The target is the UPF0248 protein YN1551_2990 from Saccharolobus islandicus: MKIKDAVNMIRWEYREKIDDYVIIIIDRLTENGLKEISFSELDAVDNNYLYLKSEENTVIPLHRVLMIKRKSDNALIWKR

The starting binder is an antibody Fv with a heavy and a light chain: VH: QVQLVQSGAEVKKPGSSVKVSCKASGYTFTSYIISWVRQAPGQGLEYLGYITPDDGTTNYNDKFKGRVTITADKSTSTAYMELSSLRSEDTAVYYCARSAPYGPFKAFRVWGQGTMVTVSS VL: DVVMTQSPLSLPVTLGQPASISCRSSQSVTLDNGLTFLYWFQQRPGQSPRRLIYKVSNRSSGVPDRFSGSGSGTDFTLKISRVEAEDVGVYYCMQSLQSPPTFGQGTKLEIK

Backbone model:
Amino acid sequence: MKIKDAVNMIRWEYREKIDDYVIIIIDRLTENGLKEISFSELDAVDNNYLYLKSEENTVIPLHRVLMIKRKSDNALIWKR
Amino acid sequence: QVQLVQSGAEVKKPGSSVKVSCKASGYTFTSYIISWVRQAPGQGLEYLGYITPDDGTTNYNDKFKGRVTITADKSTSTAYMELSSLRSEDTAVYYCARSAPYGPFKAFRVWGQGTMVTVSS
Amino acid sequence: DVVMTQSPLSLPVTLGQPASISCRSSQSVTLDNGLTFLYWFQQRPGQSPRRLIYKVSNRSSGVPDRFSGSGSGTDFTLKISRVEAEDVGVYYCMQSLQSPPTFGQGTKLEIK
Repeated sequence: MKIKDAVNMIRWEYREKIDDYVIIIIDRLTENGLKEISFSELDAVDNNYLYLKSEENTVIPLHRVLMIKRKSDNALIWKR
Repeated sequence: QVQLVQSGAEVKKPGSSVKVSCKASGYTFTSYIISWVRQAPGQGLEYLGYITPDDGTTNYNDKFKGRVTITADKSTSTAYMELSSLRSEDTAVYYCARSAPYGPFKAFRVWGQGTMVTVSS
Repeated sequence: DVVMTQSPLSLPVTLGQPASISCRSSQSVTLDNGLTFLYWFQQRPGQSPRRLIYKVSNRSSGVPDRFSGSGSGTDFTLKISRVEAEDVGVYYCMQSLQSPPTFGQGTKLEIK
């Protein structure tokens, strides 16, 4: 399953629990090189980017996404 | 606080070049795009292009291709815009502005103070 | 290039009264995912532009709630509910979906 499809599936099927889902991305500005993005921060996704709600109009290239996890049970939902 | 500080006003002759600097502070320079926008006296805003300082990737408005060069120096957190073959219609205030690091979608949240460039014979 | 057309170009307003500025794009500025890349800027006399509104209706940090944006398709509006003296300046809409980003001609807001 491609990351775009996984993201859209989660946004649609789990919209009432969306705060429980996070995307793990590569981010060289952090100590461990990883960053958590809450699905609640997400405006949209397409073939190229995650679109965040921030006023910086932040986008994240999909190739930076490593995995999707559920916080409540630490389940791995999707992995690159 | 995030700040973009530009070099001072310039007076140039037609046919010459100008290079304007934009020094960034208060954030990680390589994590954002720097764009350039100009405004002729009494006129609206016109986009010139951008640089991604991390890898040096540039994109230019086709209207200015061949005359504009945008560069960045990571060691000094400074972006530069050079406009060549100057004409009187290039007389304008030149601004740098910061946007998010990826994608074509410029939001121009933070602006420099502007640099007046006057081209006269 | 996407042409952004503002009206009016000159807007004299009495202090405390509402103001409304229209912006029309020559083509859609909305992605298939529903995001609309329409922005509003204010330029006070002698100052750099300041972003007021991003993605149609979201106020940037520090922008008073008397500023609001709305619209869809190709037609967008900036409203100031009660004009204050500090609101004098030129207002620009901008699209950034299509390269290059393009600005409207500007609307000069003045106090009567």

The site centers on a target loop running from Lys53 to Thr58, which includes the acidic Glu55 and Glu56. Neighboring strands present Asp43, Tyr49, Tyr51 and Val59 through Pro61, while Arg28 and Leu29 sit in another loop and Arg64 in a helix. Numbering runs sequentially along each chain, with no antibody scheme. All structures and binding changes here come from computation, not experiment.

Problem: What does changing heavy Tyr102 to Leu and light Asn33 to Tyr do to binding?

Solution: It sharply weakens predicted binding, so the starting design stays. Heavy Tyr102, in CDR-H3, originally rests against target Pro61 and hydrogen-bonds to Arg64, while light Asn33 touches target Ala44. The variant cannot be placed reliably on the target, so contacts cannot explain the loss.

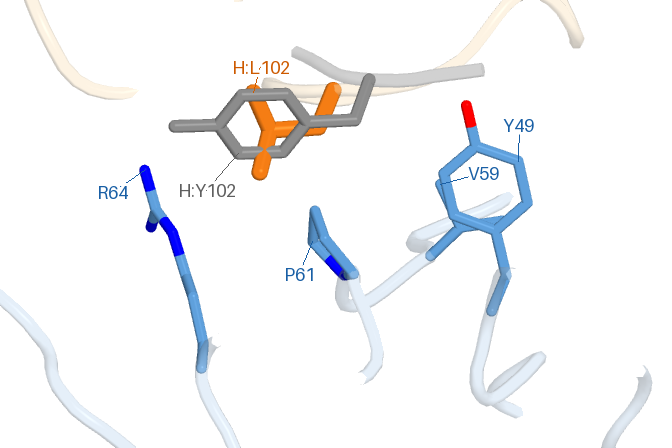
Heavy Tyr102 to Leu, with the old side chain gray, the new one orange, and target Tyr49, Val59, Pro61 and Arg64 blue. Each close-up shows one of several predicted models, with close polar atoms joined by dashes; the text counts only contacts that most of the models share.

Problem: Would you keep or drop the light Asp32 to Tyr variant?

Solution: Drop it; predicted binding probably suffers. This CDR-L1 position gains a hydrogen bond to target Asp46, but its neighbors lose packing against target Asp43 and Ala44. The ring may nudge its own loop aside.

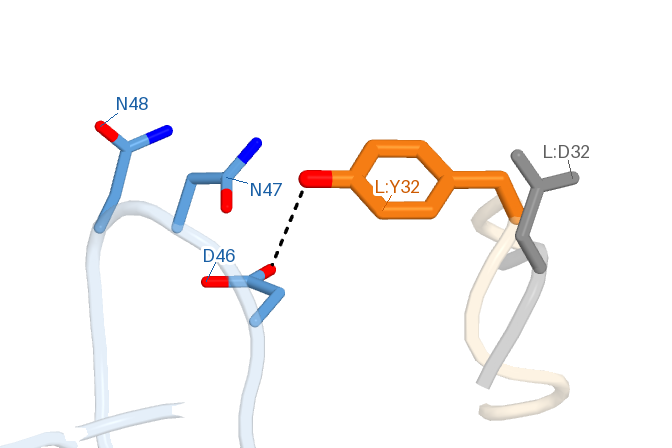
Light Asp32 to Tyr, beside target Asp46, Asn47 and Asn48.

Problem: Does changing heavy Ala100 to Asn and light Tyr54 to Gln leave binding intact?

Solution: No, modelled binding is impaired. Heavy position 100 only grazes the target either way. In the light framework, Gln54 keeps the tyrosine's contact with target Glu55 but loses Ser54, and hydrogen bonds to target Arg64 and Glu55 disappear elsewhere.

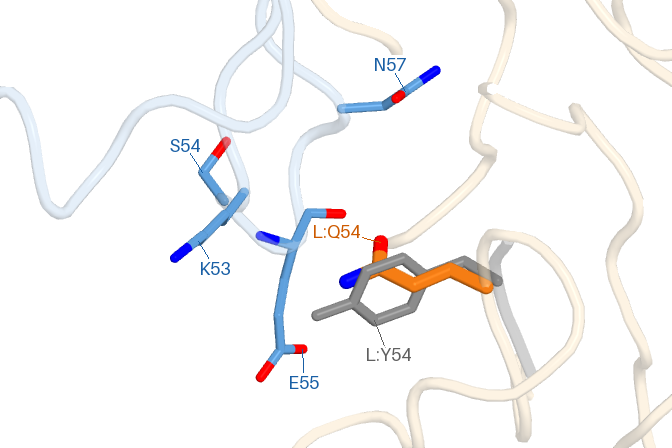
Light Tyr54 to Gln, beside target Ser54, Glu55 and Asn57.

Problem: What happens with heavy Ala100 to His, Tyr102 to Gly and Arg109 to Asn, plus light Leu31 to Gln?

Solution: Predicted binding weakens. Heavy His100 reaches target Thr58, and light Gln31 hydrogen-bonds to target Tyr51. Those gains seem too small to repay the loss of the tyrosine's hold on target Pro61 and Arg64 and the arginine's salt bridges to target Glu55 and Glu56.

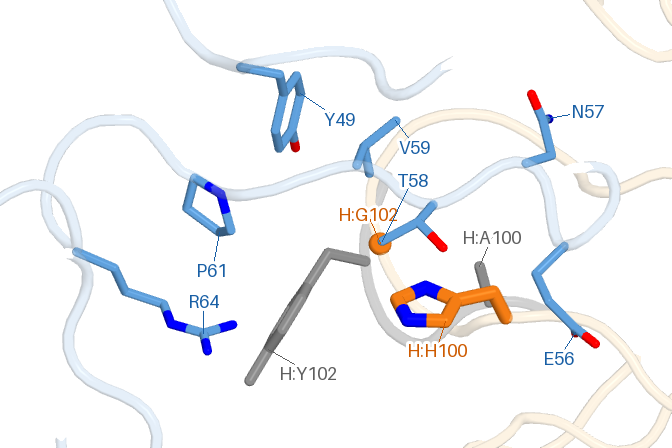
Heavy Ala100 to His and Tyr102 to Gly, near target Thr58, Pro61 and Arg64.

Problem: Would you keep or drop heavy Phe105 to Trp?

Solution: Either way; computed binding hardly shifts, and the phenylalanine stays. The larger CDR-H3 ring still meets target Tyr49 and Tyr51 and adds Val59, while its backbone bonds to target Asn57. The extra contacts bring no evident benefit.

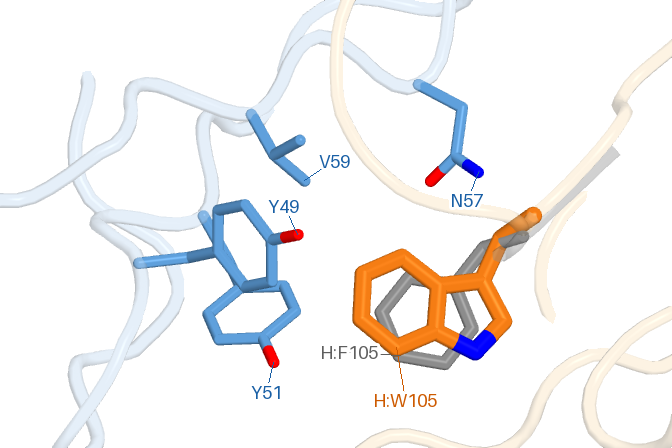
Heavy Phe105 to Trp, among target Tyr49, Tyr51, Asn57 and Val59.

Problem: Does light Ser60 to Asn leave binding intact?

Solution: Yes, and predicted binding improves, making this the best design so far. The CDR-L2 serine only brushes target Glu55, whereas the longer asparagine settles against it. That closer fit may explain the gain, although light Arg51 loses its salt bridge to the same glutamate.

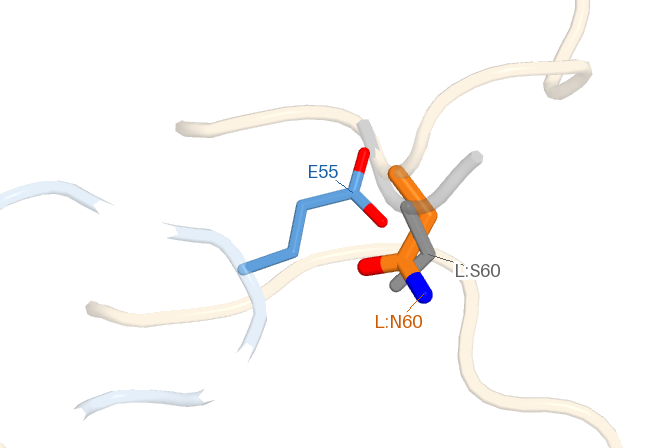
Light Ser60 to Asn, beside target Glu55.

Problem: What do heavy Pro101 to Arg, Pro104 to Lys and Ala107 to Ser, with light Val29 to Leu, do to binding?

Solution: They strengthen predicted binding, and all four carry forward. Heavy Ser107 adds a hydrogen bond where alanine simply touched target Asn57, and heavy Ala100 now meets target Thr58. Heavy Lys104 lies against target Tyr49 as the proline did, and light Leu29 makes no lasting contact. Heavy Arg101 sits near target Arg28 and Arg64, where like charges should repel. The new bond or a CDR-H3 freed of two prolines may help, but no single substitution can claim the credit.

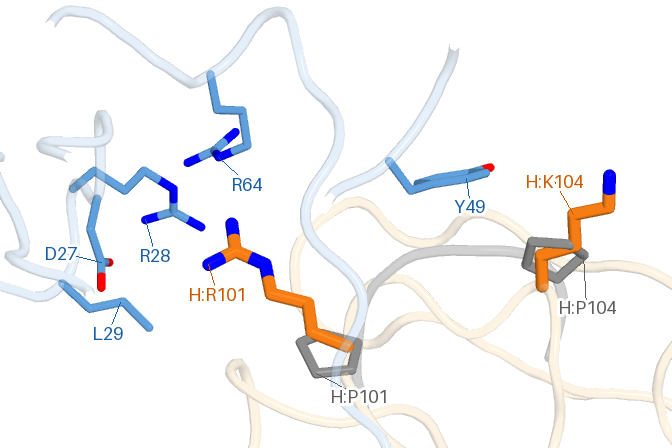
Heavy Pro101 to Arg and Pro104 to Lys, near target Arg28, Tyr49 and Arg64.

Problem: Is light Ser61 to Tyr one to keep or drop?

Solution: Either way; predicted binding holds steady, so serine remains. The side-chain hydrogen bond to target Glu55 goes while the backbone one survives, suggesting that the serine hydroxyl is dispensable.

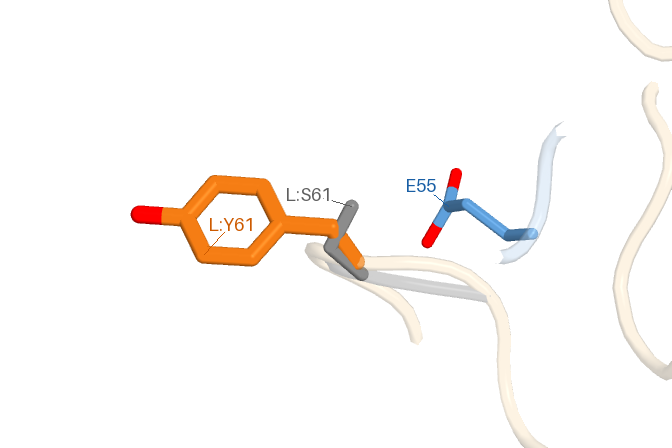
Light Ser61 to Tyr, beside target Glu55.

Problem: Does binding survive heavy Ala100 to Lys and Arg109 to Asn, with light Leu31 to Lys and Leu35 to Phe?

Solution: No, predicted binding is severely impaired. The substitutions remove salt bridges to target Glu55 and Glu56 and replace side chains that fit against target Tyr51 and Thr58. No dependable bound structure emerges to show what the replacements do.

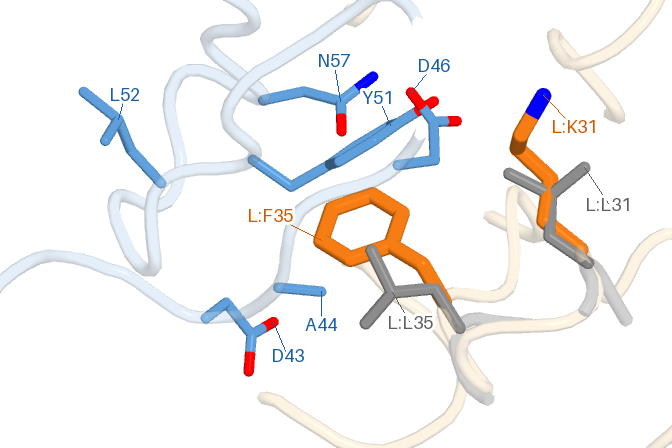
Light Leu35 to Phe and Leu31 to Lys, near target Asp43, Ala44 and Tyr51.

Problem: What does heavy Arg109 to Asn do on its own?

Solution: It greatly weakens computed binding. This CDR-H3 arginine pairs with both target Glu55 and Glu56, while the short, neutral asparagine manages only a hydrogen bond to the latter. The acidic loop appears to need a positive charge with a long reach.

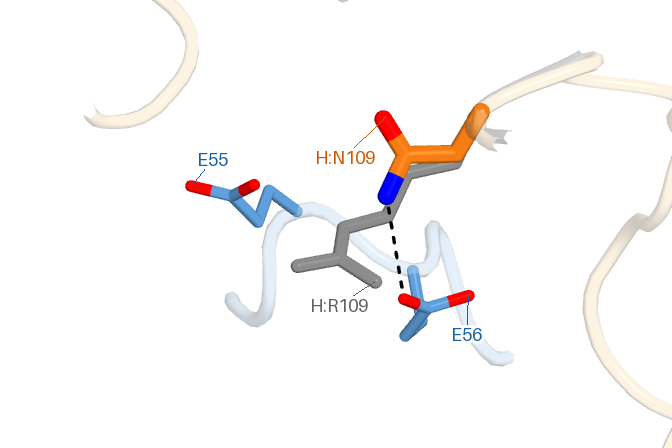
Heavy Arg109 to Asn, facing target Glu55 and Glu56.

Problem: Would you keep a variant with light Tyr54 to Thr and Ser61 to Asn?

Solution: Drop it; predicted binding suffers badly. Light Tyr54 spans target Ser54, Glu55 and Asn57, a surface that threonine scarcely reaches. Light Asn61 keeps only the backbone bond to target Glu55. Since that was tolerated with tyrosine at position 61, the missing ring at 54 is the likelier cause.

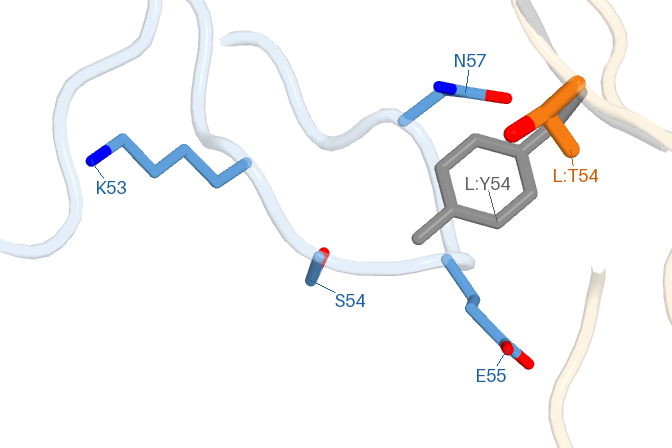
Light Tyr54 to Thr, beside target Ser54, Glu55 and Asn57.

Problem: Do heavy Lys104 to Phe and Arg109 to Tyr, with light Lys55 to Glu and Asn60 to His, leave binding intact?

Solution: No, modelled binding falls steeply, and the variant finds no convincing placement. Charge is a plausible reason: heavy Arg109 is gone, and light Lys55, which paired with target Asp43, becomes an acid itself.

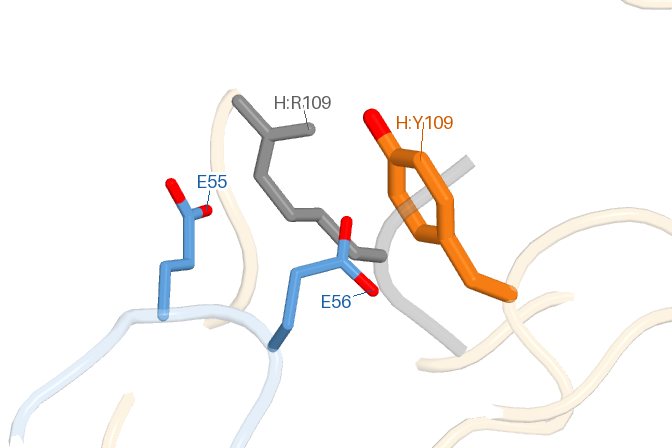
Heavy Arg109 to Tyr, facing target Glu55 and Glu56.

Problem: What comes of heavy Arg109 to Lys, with light Leu35 to Val, Tyr39 to Thr and Asn60 to Tyr?

Solution: Predicted binding is much weaker. Lysine preserves the salt bridges but no longer packs against target Glu55, and light Val35 loses target Asp43 and Ala44. Light position 39 still just skims target Asn57, while light Tyr60 gains a bond to the backbone of target Glu55. Keeping the charge is not enough here, perhaps because too much packing goes.

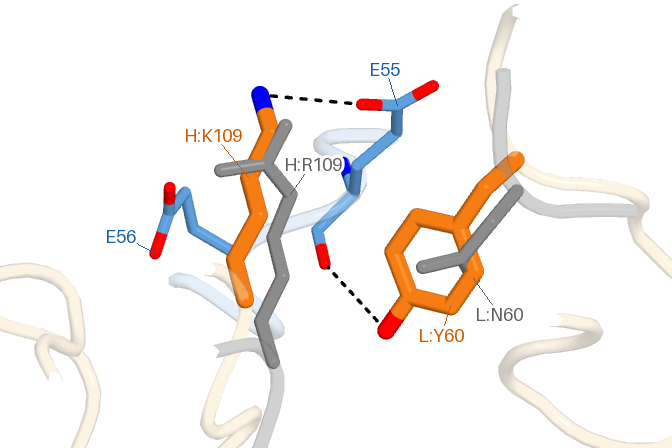
Heavy Arg109 to Lys and light Asn60 to Tyr, around target Glu55 and Glu56.

Problem: Would you keep or drop heavy Thr30 to Ile together with light Asn33 to Val?

Solution: Keep it; predicted binding improves slightly, giving a new best design so far. Heavy Ile30, in CDR-H1, nestles against target Leu29, which threonine hardly reached. Light Val33 retains target Ala44 and adds Asp46. Both swap a polar side chain for a branched hydrophobic one, and either may contribute.

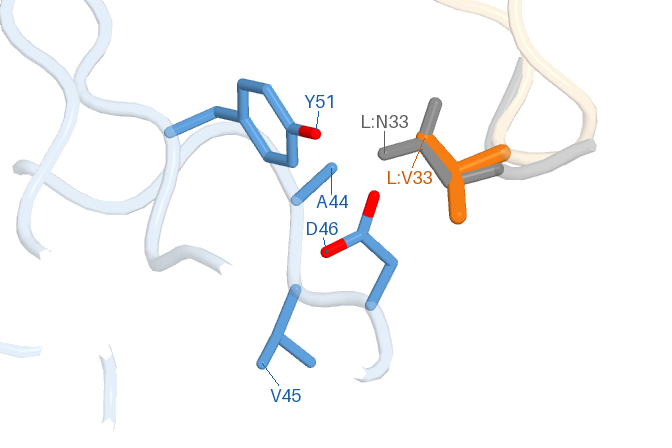
Light Asn33 to Val, near target Ala44, Val45 and Asp46.

Problem: Does heavy Asp54 to Gln leave binding intact?

Solution: No, it impairs predicted binding. The CDR-H2 aspartate forms a salt bridge with target Arg28, whereas neutral glutamine finds no stable partner. That charge pair seems to matter.

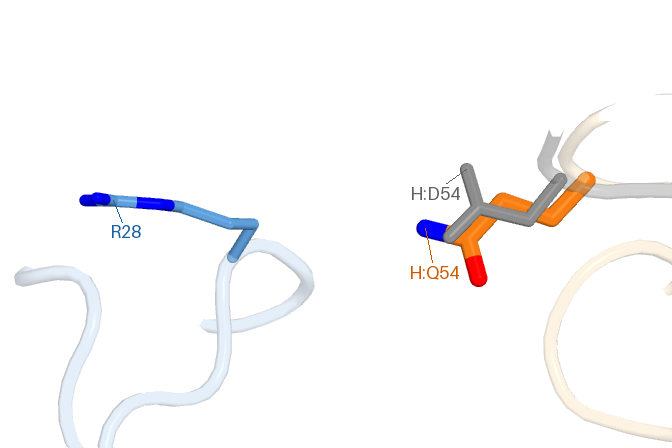
Heavy Asp54 to Gln, beside target Arg28.

Problem: What do heavy Tyr102 to Phe and light Asp32 to Tyr do to binding?

Solution: They weaken computed binding. Phenylalanine still covers target Val59, Ile60, Pro61 and Arg64, but lacks the hydroxyl that bonds to the arginine. Light Tyr32 makes no steady contact this time. It looked unfavorable alone, though, so the hydroxyl cannot be singled out.

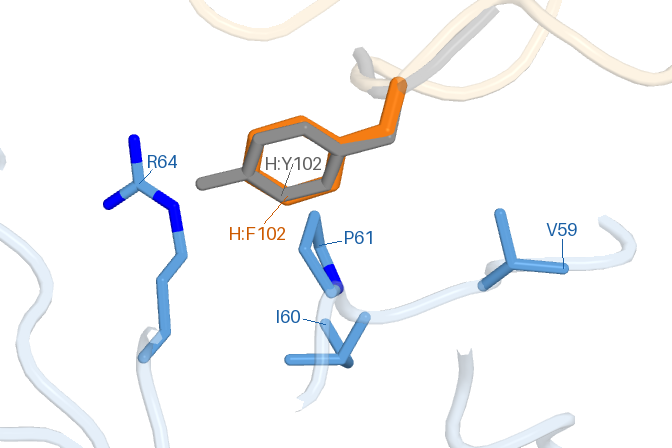
Heavy Tyr102 to Phe, against target Val59, Ile60, Pro61 and Arg64.

Problem: Would you keep heavy Thr52 to Ile, Tyr102 to Gly and Phe105 to Leu, plus light Asp32 to Tyr?

Solution: Drop this variant; predicted binding suffers heavily. Without their rings, heavy positions 102 and 105 merely graze the target's strands, which likely drives the loss. Heavy position 52 has no steady partner before or after, and a new bond from light Tyr32 to target Lys4 does not compensate.

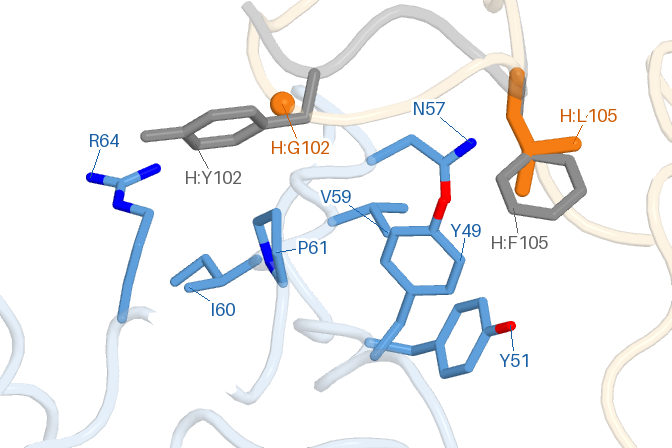
Heavy Tyr102 to Gly and Phe105 to Leu, near target Tyr49, Tyr51, Val59 and Pro61.

Problem: Do heavy Arg101 to Asp and Ser107 to Gly leave binding intact?

Solution: No, predicted binding declines. An acid might seem to suit target Arg28 and Arg64, yet heavy Asp101 forms no salt bridge with either. Meanwhile, glycine gives up the serine's bond to the backbone of target Glu56 and its fit against Asn57, which may outweigh any relief from repulsion.

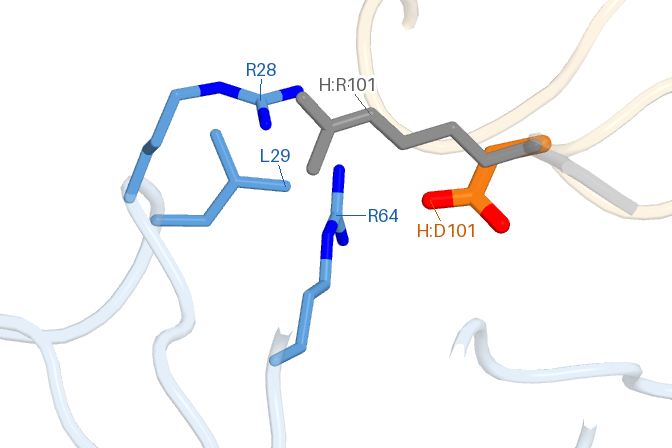
Heavy Arg101 to Asp, near target Arg28, Leu29 and Arg64.

The best design overall carries heavy Thr30 to Ile, Pro101 to Arg, Pro104 to Lys and Ala107 to Ser, with light Val29 to Leu, Asn33 to Val and Ser60 to Asn. It is predicted to bind far better than the starting design, with moderate confidence in the modelled interface.

Its sequence is: VH: QVQLVQSGAEVKKPGSSVKVSCKASGYTFISYIISWVRQAPGQGLEYLGYITPDDGTTNYNDKFKGRVTITADKSTSTAYMELSSLRSEDTAVYYCARSARYGKFKSFRVWGQGTMVTVSS VL: DVVMTQSPLSLPVTLGQPASISCRSSQSLTLDVGLTFLYWFQQRPGQSPRRLIYKVSNRNSGVPDRFSGSGSGTDFTLKISRVEAEDVGVYYCMQSLQSPPTFGQGTKLEIK

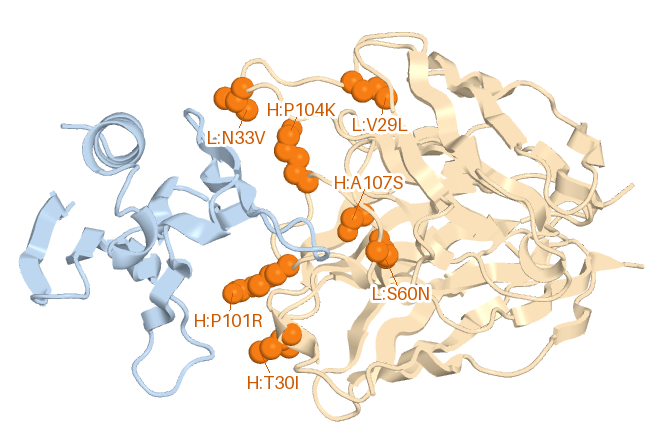
The final complex, with the target pale blue, the binder pale orange and the substituted side chains as orange spheres.

The predictions favor a binder that answers the target's charges: arginine at heavy 109 for target Glu55 and Glu56, and aspartate at heavy 54 for target Arg28. Single substitutions support both, as they do asparagine at light 60 against target Glu55.

Combined variants point to aromatic rings at heavy 102 and 105 over the target's strands, and at light 54 along its acidic loop. More tentatively, they favor a small hydrogen-bonding side chain at heavy 107 and hydrophobic ones at heavy 30 and light 33 and 35. The predictions argue against shrinking those rings, neutralizing heavy 54 or 109, and probably placing tyrosine at light 32.